Researcher: The site on this FMN reductase from Armatimonas mixes greasy side chains with polar groups, positive charges and stretches of loop backbone. How does a small helical binder cover the greasy parts without leaving the polar ones short of partners?

The target sequence is: MRHVTLIATSLDTSSKSQLLARHAATLLAERGIAHTLLDLRDSPELAEPLKQATHVIFAVPIYNYDVNAAAKQVIEDHGDALEGKTVGFLCQAGGQRSYMSILSFANALMLDFRCWIVPRFVYATGNDFDGDTPGENIRHRVAELVDSLLKGTP

The starting minibinder, 65 residues long, is: SKEEQRQELYKFFQFSLAMGIPDDEYEDLLMALQKAIHESDIEEGQRLVEQLKELAEEIAEAAAQ

Predicted complex (target, then binder):
Amino acid sequence: MRHVTLIATSLDTSSKSQLLARHAATLLAERGIAHTLLDLRDSPELAEPLKQATHVIFAVPIYNYDVNAAAKQVIEDHGDALEGKTVGFLCQAGGQRSYMSILSFANALMLDFRCWIVPRFVYATGNDFDGDTPGENIRHRVAELVDSLLKGTP
Amino acid sequence: SKEEQRQELYKFFQFSLAMGIPDDEYEDLLMALQKAIHESDIEEGQRLVEQLKELAEEIAEAAAQ
């Protein structure tokens, strides 16, 4: 039984990576897929939603060419619960120079916890938003990620 | 060494992830490559890398038409 746990890892009150996570949750709801959206700003319990999940989406801000520290803390504290899950990424950054920055996080998930990395990810910058509204192009890329995530693992 | 060869397969996977080619067959081959990496099946992984390179060229050729 599929369950998608989405984790928005930004601790910033004006985070755009949460906007991407909310859009992905909308798409999952439209497809009738069971899901849980967790916002780290709310200090939620993570263990049970991760244990329940077959798929995980990390929605992360990119800071200093890497995911934010809170995202890394999740896999340090809960990596065993992530073992073997299928994982996708929704990234938001200030500019295009950081687009490779998710790869170290994907590496840890794949090699330490044998996660199945969805072989595409979303990378958004400020130009992909109209204020707090994700633009049509980034909404399409999120839909492609969700569809690839739901395609399953071998 | 076997571990060095496994790391080369993983480097190719990272490169392919960054390219983000939106093709279902390409994605299926990348999932198979992850399996080979997880299992340290170097021969299968190298075969899949060659298939991925060939498919990427075919996709690029088709897009240029």

Modeller: It lays two helices across the site, against both helices and loops of the target. Every structure and every effect on binding discussed here is computed, not measured. Each step mutates the binder and is compared with the parent sequence, meaning the best design up to that point.

Researcher: Take Q14F, on the first helix. The glutamine only grazes target L103 and N107. What does a ring do there?

Modeller: The ranking stays about level, so the parent sequence is kept. F14 rests against target A106, N107 and M110, but binder M31 loses target T153 and binder H38 loses its backbone hydrogen bond to target R114. The gains and losses may cancel.

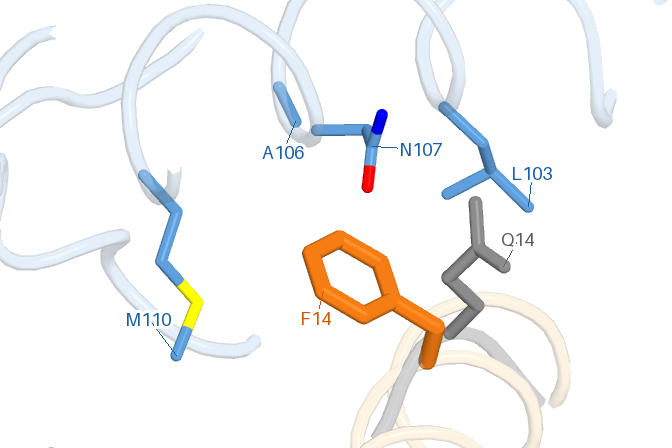
Q14F beside target L103, A106, N107 and M110, with the old side chain gray, the new one orange and target residues blue. Here and below, any dashes link polar atoms that lie close in one sampled model; the discussion ignores those that don't recur across predictions.

Researcher: What about Q34W, on the second helix? Q34 lies against target M110, W116 and I117, and hydrogen-bonds to the I117 backbone.

Modeller: It ranks far worse and is dropped. No reliable bound arrangement is predicted, so there are no new contacts to read. Tryptophan is probably too bulky here, and unable to reproduce the amide's hydrogen bond.

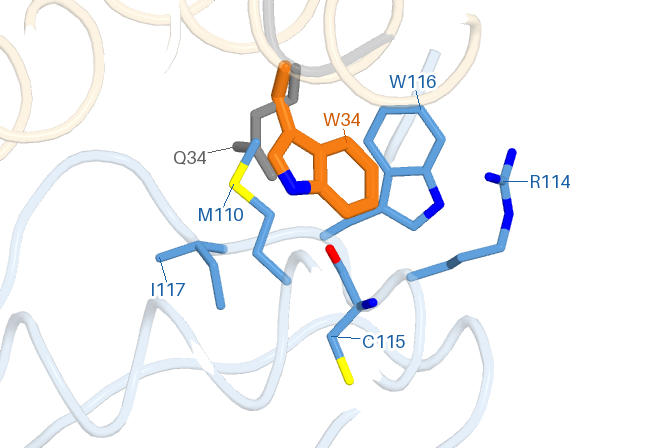
Q34W laid onto the earlier design's pose, near target M110, W116 and I117.

Researcher: Back on the first helix, L17 contacts target L103, P119 and F121. How does L17N fare?

Modeller: Worse than the parent sequence, which stays. Of those target partners, asparagine keeps only P119. A polar amide is likely a poor substitute for a leucine spanning this hydrophobic patch.

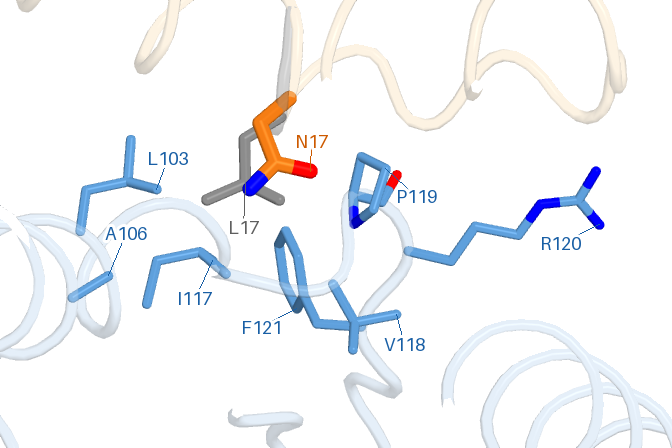
L17N among target residues including L103, P119 and F121.

Researcher: I21V and D24Y come together. I21, in a binder loop, just brushes target R120, while D24, on the second helix, forms a salt bridge with target K151.

Modeller: The pair ranks about the same and is not kept. V21 has no persistent target contact, Y24 leans on target K151, and binder M31 loses target T153. Packing along the lysine may compensate for the lost charge pair, though the two mutations cannot be separated.

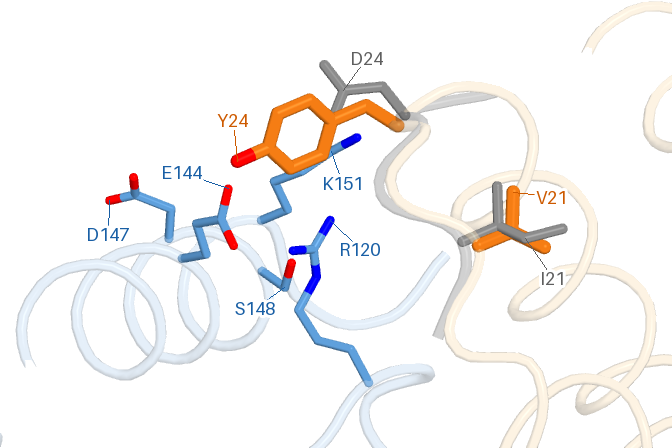
D24Y and I21V near target R120, S148 and K151.

Researcher: Q34V puts a small branched side chain in place of the glutamine that touches target M110 and W116 and bonds to the I117 backbone. What follows?

Modeller: A large fall in rank, so Q34 stays. The prediction again fails to place the binder with confidence. Since a small residue fares as badly as a large one, bulk cannot be the whole explanation, and the missing hydrogen bond becomes a stronger suspect.

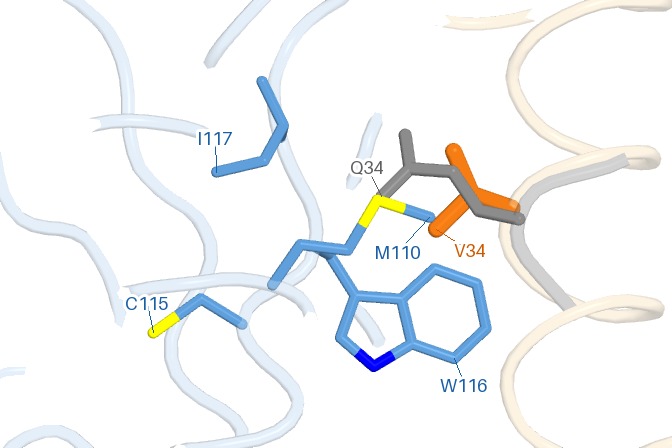
Q34V beside target M110, C115, W116 and I117.

Researcher: And D28P? That aspartate, in the second helix, also pairs with target K151.

Modeller: This one ranks worse and is discarded. P28 makes no lasting contact with the target, and binder M31 loses target P154. Proline removes the charge and lacks the backbone NH that a helix uses for hydrogen bonding, so either lost attraction or a disturbed helix could be responsible.

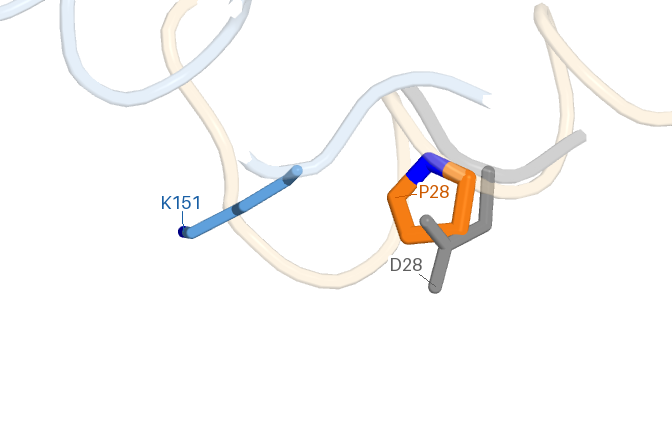
D28P next to target K151.

Researcher: Q34K offers a long, flexible, polar side chain where glutamine meets target M110, W116 and the I117 backbone. How does it compare?

Modeller: It ranks far worse, with no trustworthy binding geometry, and the parent sequence stands. Lysine can donate hydrogen bonds but cannot accept them, and it brings a charge into largely nonpolar surroundings. Together, the substitutions here suggest that the site favors a neutral amide of glutamine's reach.

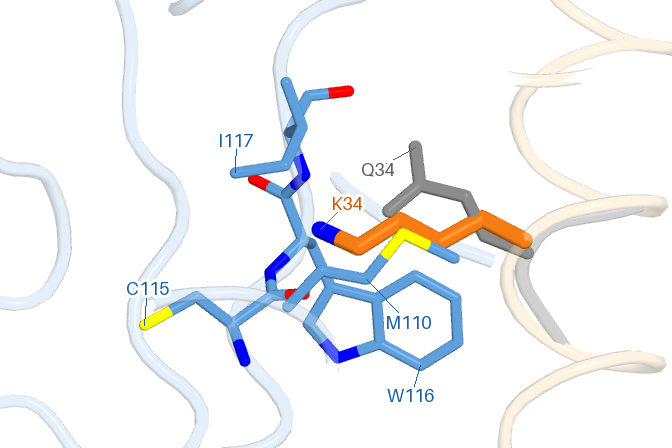
Q34K laid onto the earlier design's pose, near target M110, W116 and I117.

Researcher: A18, on the first helix, is only marginally in contact with target Y99, M100 and L103. What does A18G do?

Modeller: It leaves the rank essentially unchanged and is not adopted. Glycine skims the same residues, so the methyl group seems to contribute little in this design.

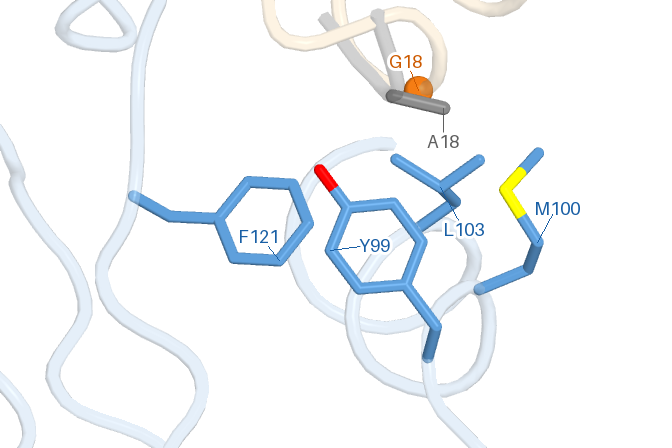
A18G near target Y99, M100, L103 and F121.

Researcher: Y10, also on the first helix, hydrogen-bonds to target N107 and lies against N107, M110 and L111. What happens with Y10I?

Modeller: The design ranks far better and becomes the parent sequence. I10 touches only target L111, while binder Q14 gains a hydrogen bond to the backbone of target L103. Removing the large ring may let the helix settle more comfortably against the target. A residue with many contacts is not necessarily a good fit.

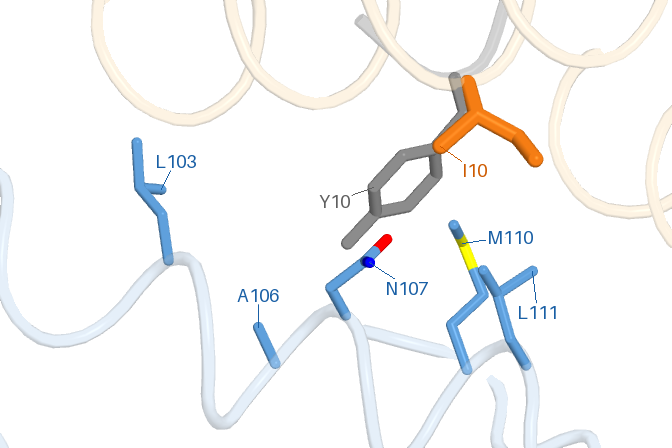
Y10I beside target N107, M110 and L111.

Researcher: With I10 in place, E27 on the second helix contacts target P119 and R120, forms salt bridges with R120 and K151, and hydrogen-bonds to S148. Does E27D matter?

Modeller: It ranks about the same, and E27 is retained. The shorter acid keeps target P119 and the R120 salt bridge, but no longer reaches S148 or K151. Binder D24 picks up a salt bridge to target R120, while binder L17 loses touch with that arginine. The neighboring acids seem able to share the work.

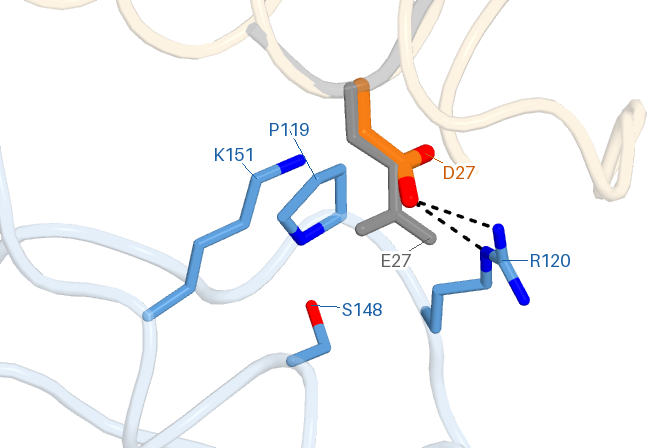
E27D with target P119, R120, S148 and K151.

Researcher: Consider I10P with D23T. I10 sits against target L111, and D23, in the binder's loop, hardly reaches target R120.

Modeller: There is no real change in rank, so neither is carried forward. P10 keeps target L111 and adds a backbone hydrogen bond to target N107, while T23 remains peripheral. Binder Q14 trades target L103 and N107 for S104, and target R120 gains bonds to binder P22 and D24 but loses binder L17. This fits a preference for a compact nonpolar residue at position 10, though proline is not seen alone.

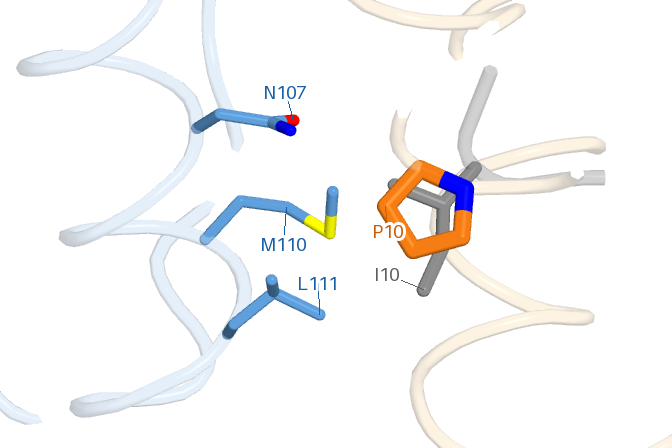
I10P beside target N107, M110 and L111.

Researcher: What of L17N with A18Y? L17 now touches target L103, P119, R120 and F121. A18 touches target M100 and makes a backbone hydrogen bond to Y99.

Modeller: Together they rank far worse and are set aside. N17 again holds only target P119, while Y18 lies against target Y99, M100 and L103 without that hydrogen bond. Binder Q14 loses its bond to target L103, and binder R6 comes close to the like-charged target R114. L17N was unfavorable alone, so it probably contributes, but the tyrosine's share is unknown.

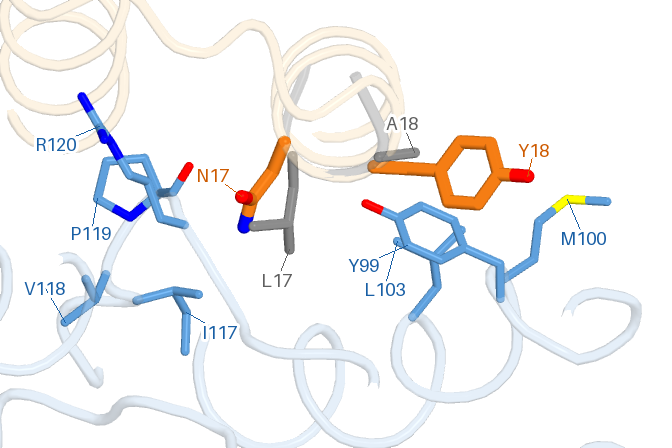
L17N and A18Y near target Y99, M100, L103 and P119.

Researcher: D24E lengthens an acid that is paired with target K151. Does the extra reach register?

Modeller: The two versions rank about equally, and D24 stays. E24 preserves the salt bridge and also packs along the lysine. This position appears tolerant, perhaps because a flexible lysine can adjust to different partners.

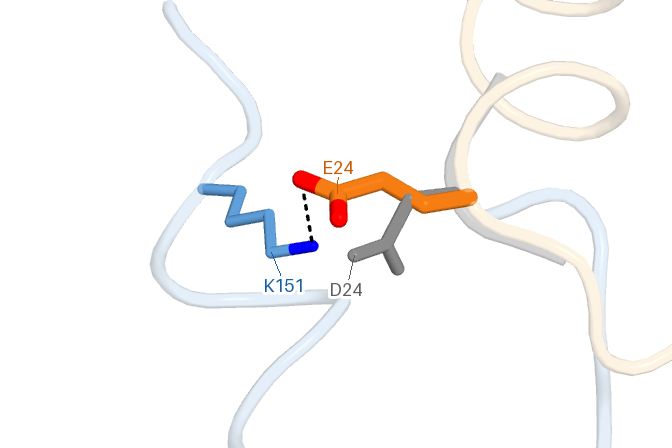
D24E next to target K151.

Researcher: Farther along the second helix, H38 contacts target M110, R114 and W116. Its backbone hydrogen-bonds to R114, and its side chain to the backbone of target C115. How does H38F do?

Modeller: It ranks better, and F38 joins I10 in the parent sequence. The phenyl ring keeps the same packing partners and the backbone bond to target R114 survives, although the bond to C115 is gone. A more hydrophobic ring plausibly suits the methionine and tryptophan well enough to outweigh that loss.

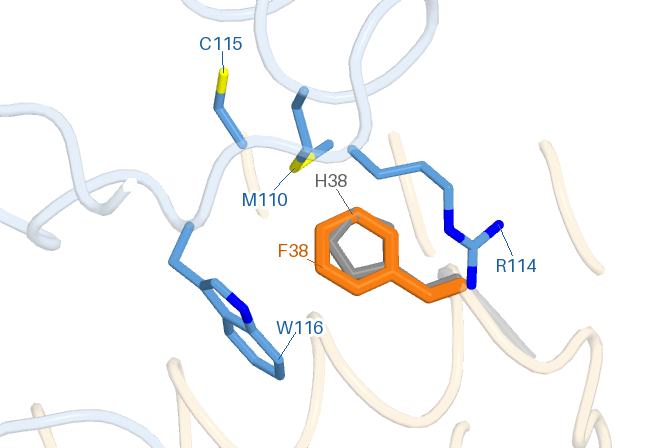
H38F with target M110, R114, C115 and W116.

Researcher: L30, on the same helix, touches only target P119. What is the effect of L30N?

Modeller: The rank holds roughly steady, and the leucine is kept. N30 still meets target P119, and binder F13 now reaches it too, while binder M31 loses target T153 and P154. The same swap was costlier at position 17, probably because that leucine covers more hydrophobic surface.

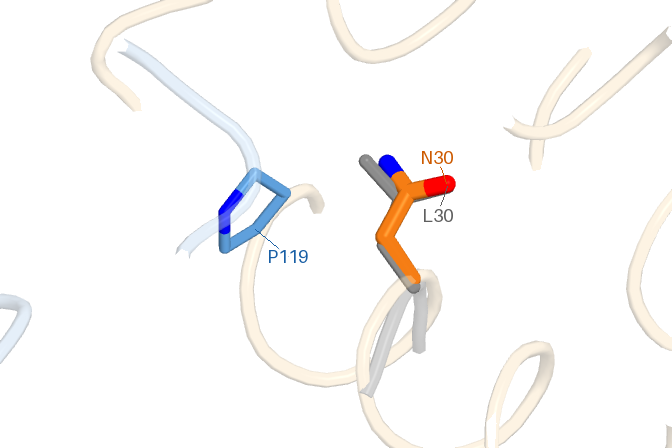
L30N beside target P119.

Researcher: Now Q14F comes with A32L. In this parent sequence, Q14 touches target N107 and hydrogen-bonds to the L103 backbone. A32, on the second helix, is barely within reach of target P154.

Modeller: The combination ranks better, and both mutations are carried forward. F14 covers target A106, N107 and M110, and L32 rests on target P154, so each adds nonpolar contact. Q14F alone made no clear difference earlier, but the binder then had Y10 and H38. The gain could come from the leucine, from the ring in its new surroundings, or from both.

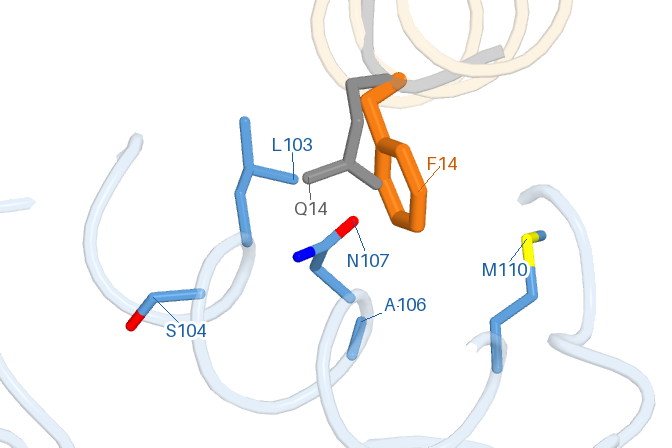
Q14F near target L103, A106, N107 and M110.

Researcher: How about L30F with F38Y? L30 still touches target P119, and F38 lies against target M110, R114 and W116.

Modeller: That design ranks far worse, leaving the parent sequence in place. F30 keeps target P119, and Y38 keeps its packing while hydrogen-bonding to target R114 and the C115 backbone. On the first helix, however, I10 loses target L111, A18 loses target M100, and L17 swaps target R120 for I117. The added bulk may displace that helix, but neither mutation can be singled out.

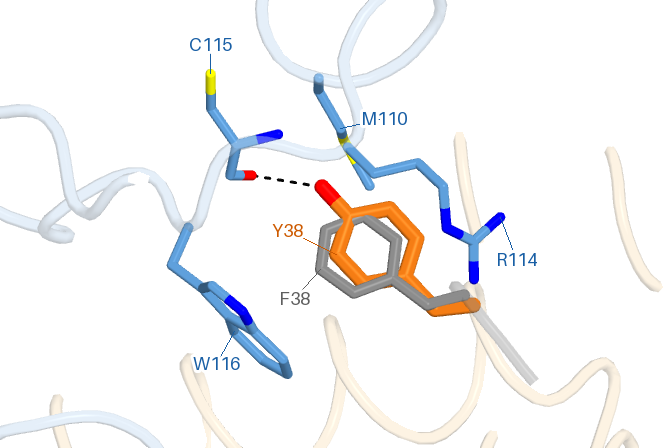
F38Y with target M110, R114, C115 and W116.

Researcher: F13, on the first helix, contacts target M110 and I117. What does F13L bring?

Modeller: The rank drops sharply, so F13 remains. Leucine reaches target M110 but not I117. Binder L17 also loses target L103 and R120, and binder A18 loses its backbone bond to target Y99. The ring probably both fills this space and positions the helix for its neighbors, which hydrophobicity alone would not ensure.

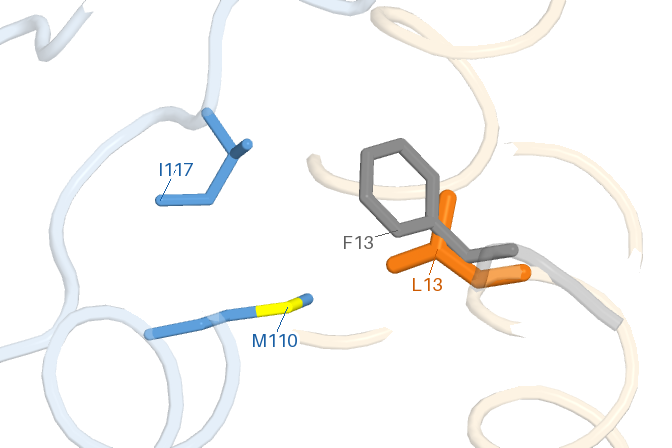
F13L beside target M110 and I117.

Researcher: What does E27D do in the current parent sequence, where E27 touches target P119, pairs with R120 and hydrogen-bonds to S148?

Modeller: Once more it ranks about the same and is not taken up. D27 keeps target P119 and the R120 salt bridge but gives up S148, and binder D24 loses its pairing with target K151. Those polar contacts appear to be dispensable here.

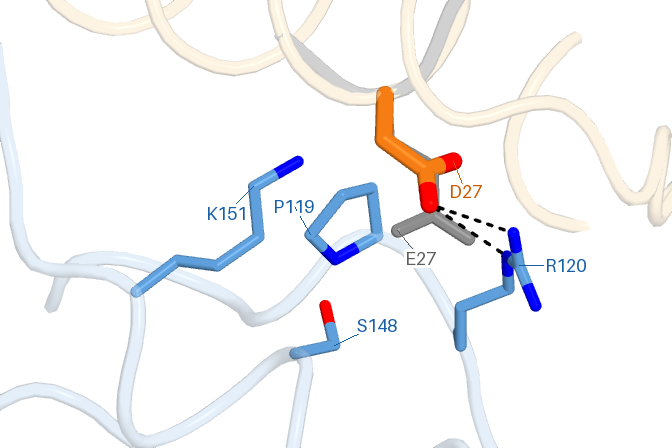
E27D near target P119, R120, S148 and K151.

Researcher: Which design comes out on top?

Modeller: The one carrying Y10I, Q14F, A32L and H38F. It ranks far better than the start and its interface is confidently predicted, though whether it really binds is unknown.

Its sequence is: SKEEQRQELIKFFFFSLAMGIPDDEYEDLLMLLQKAIFESDIEEGQRLVEQLKELAEEIAEAAAQ

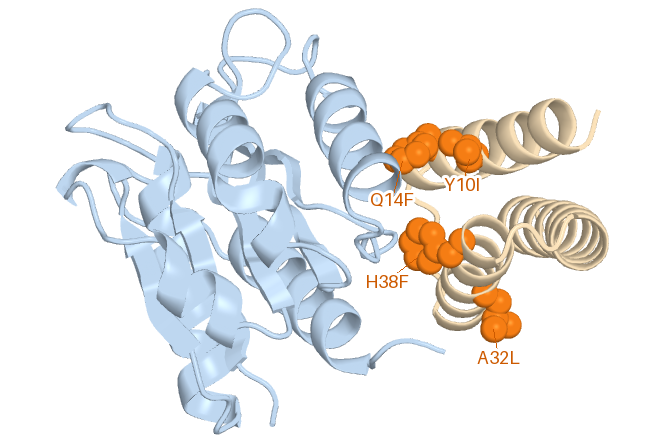
The whole final complex, with the target pale blue, the binder pale orange and side chains that differ from the start as orange spheres.

Researcher: So what does this target want from a binder?

Modeller: The predictions favor a well-fitted hydrophobic face around one precise polar contact. Binder Q34 supplies that contact, to the backbone of target I117. Around it, they favor phenylalanine at 13 for target M110 and I117, leucine at 17 for target L103, P119 and F121, and phenylalanine at 38 for target M110 and W116. Position 10 does best with a compact nonpolar residue against target L111. Binder F14 and L32 extend the covered surface, with support only as a pair.

The binder's acids at 24, 27 and 28 complement target R120 and K151, and side-chain length matters little at 24 and 27. The predictions argue against replacing Q34, shrinking F13, making position 17 polar, keeping tyrosine at 10, putting proline at 28, or enlarging 30 and 38 together.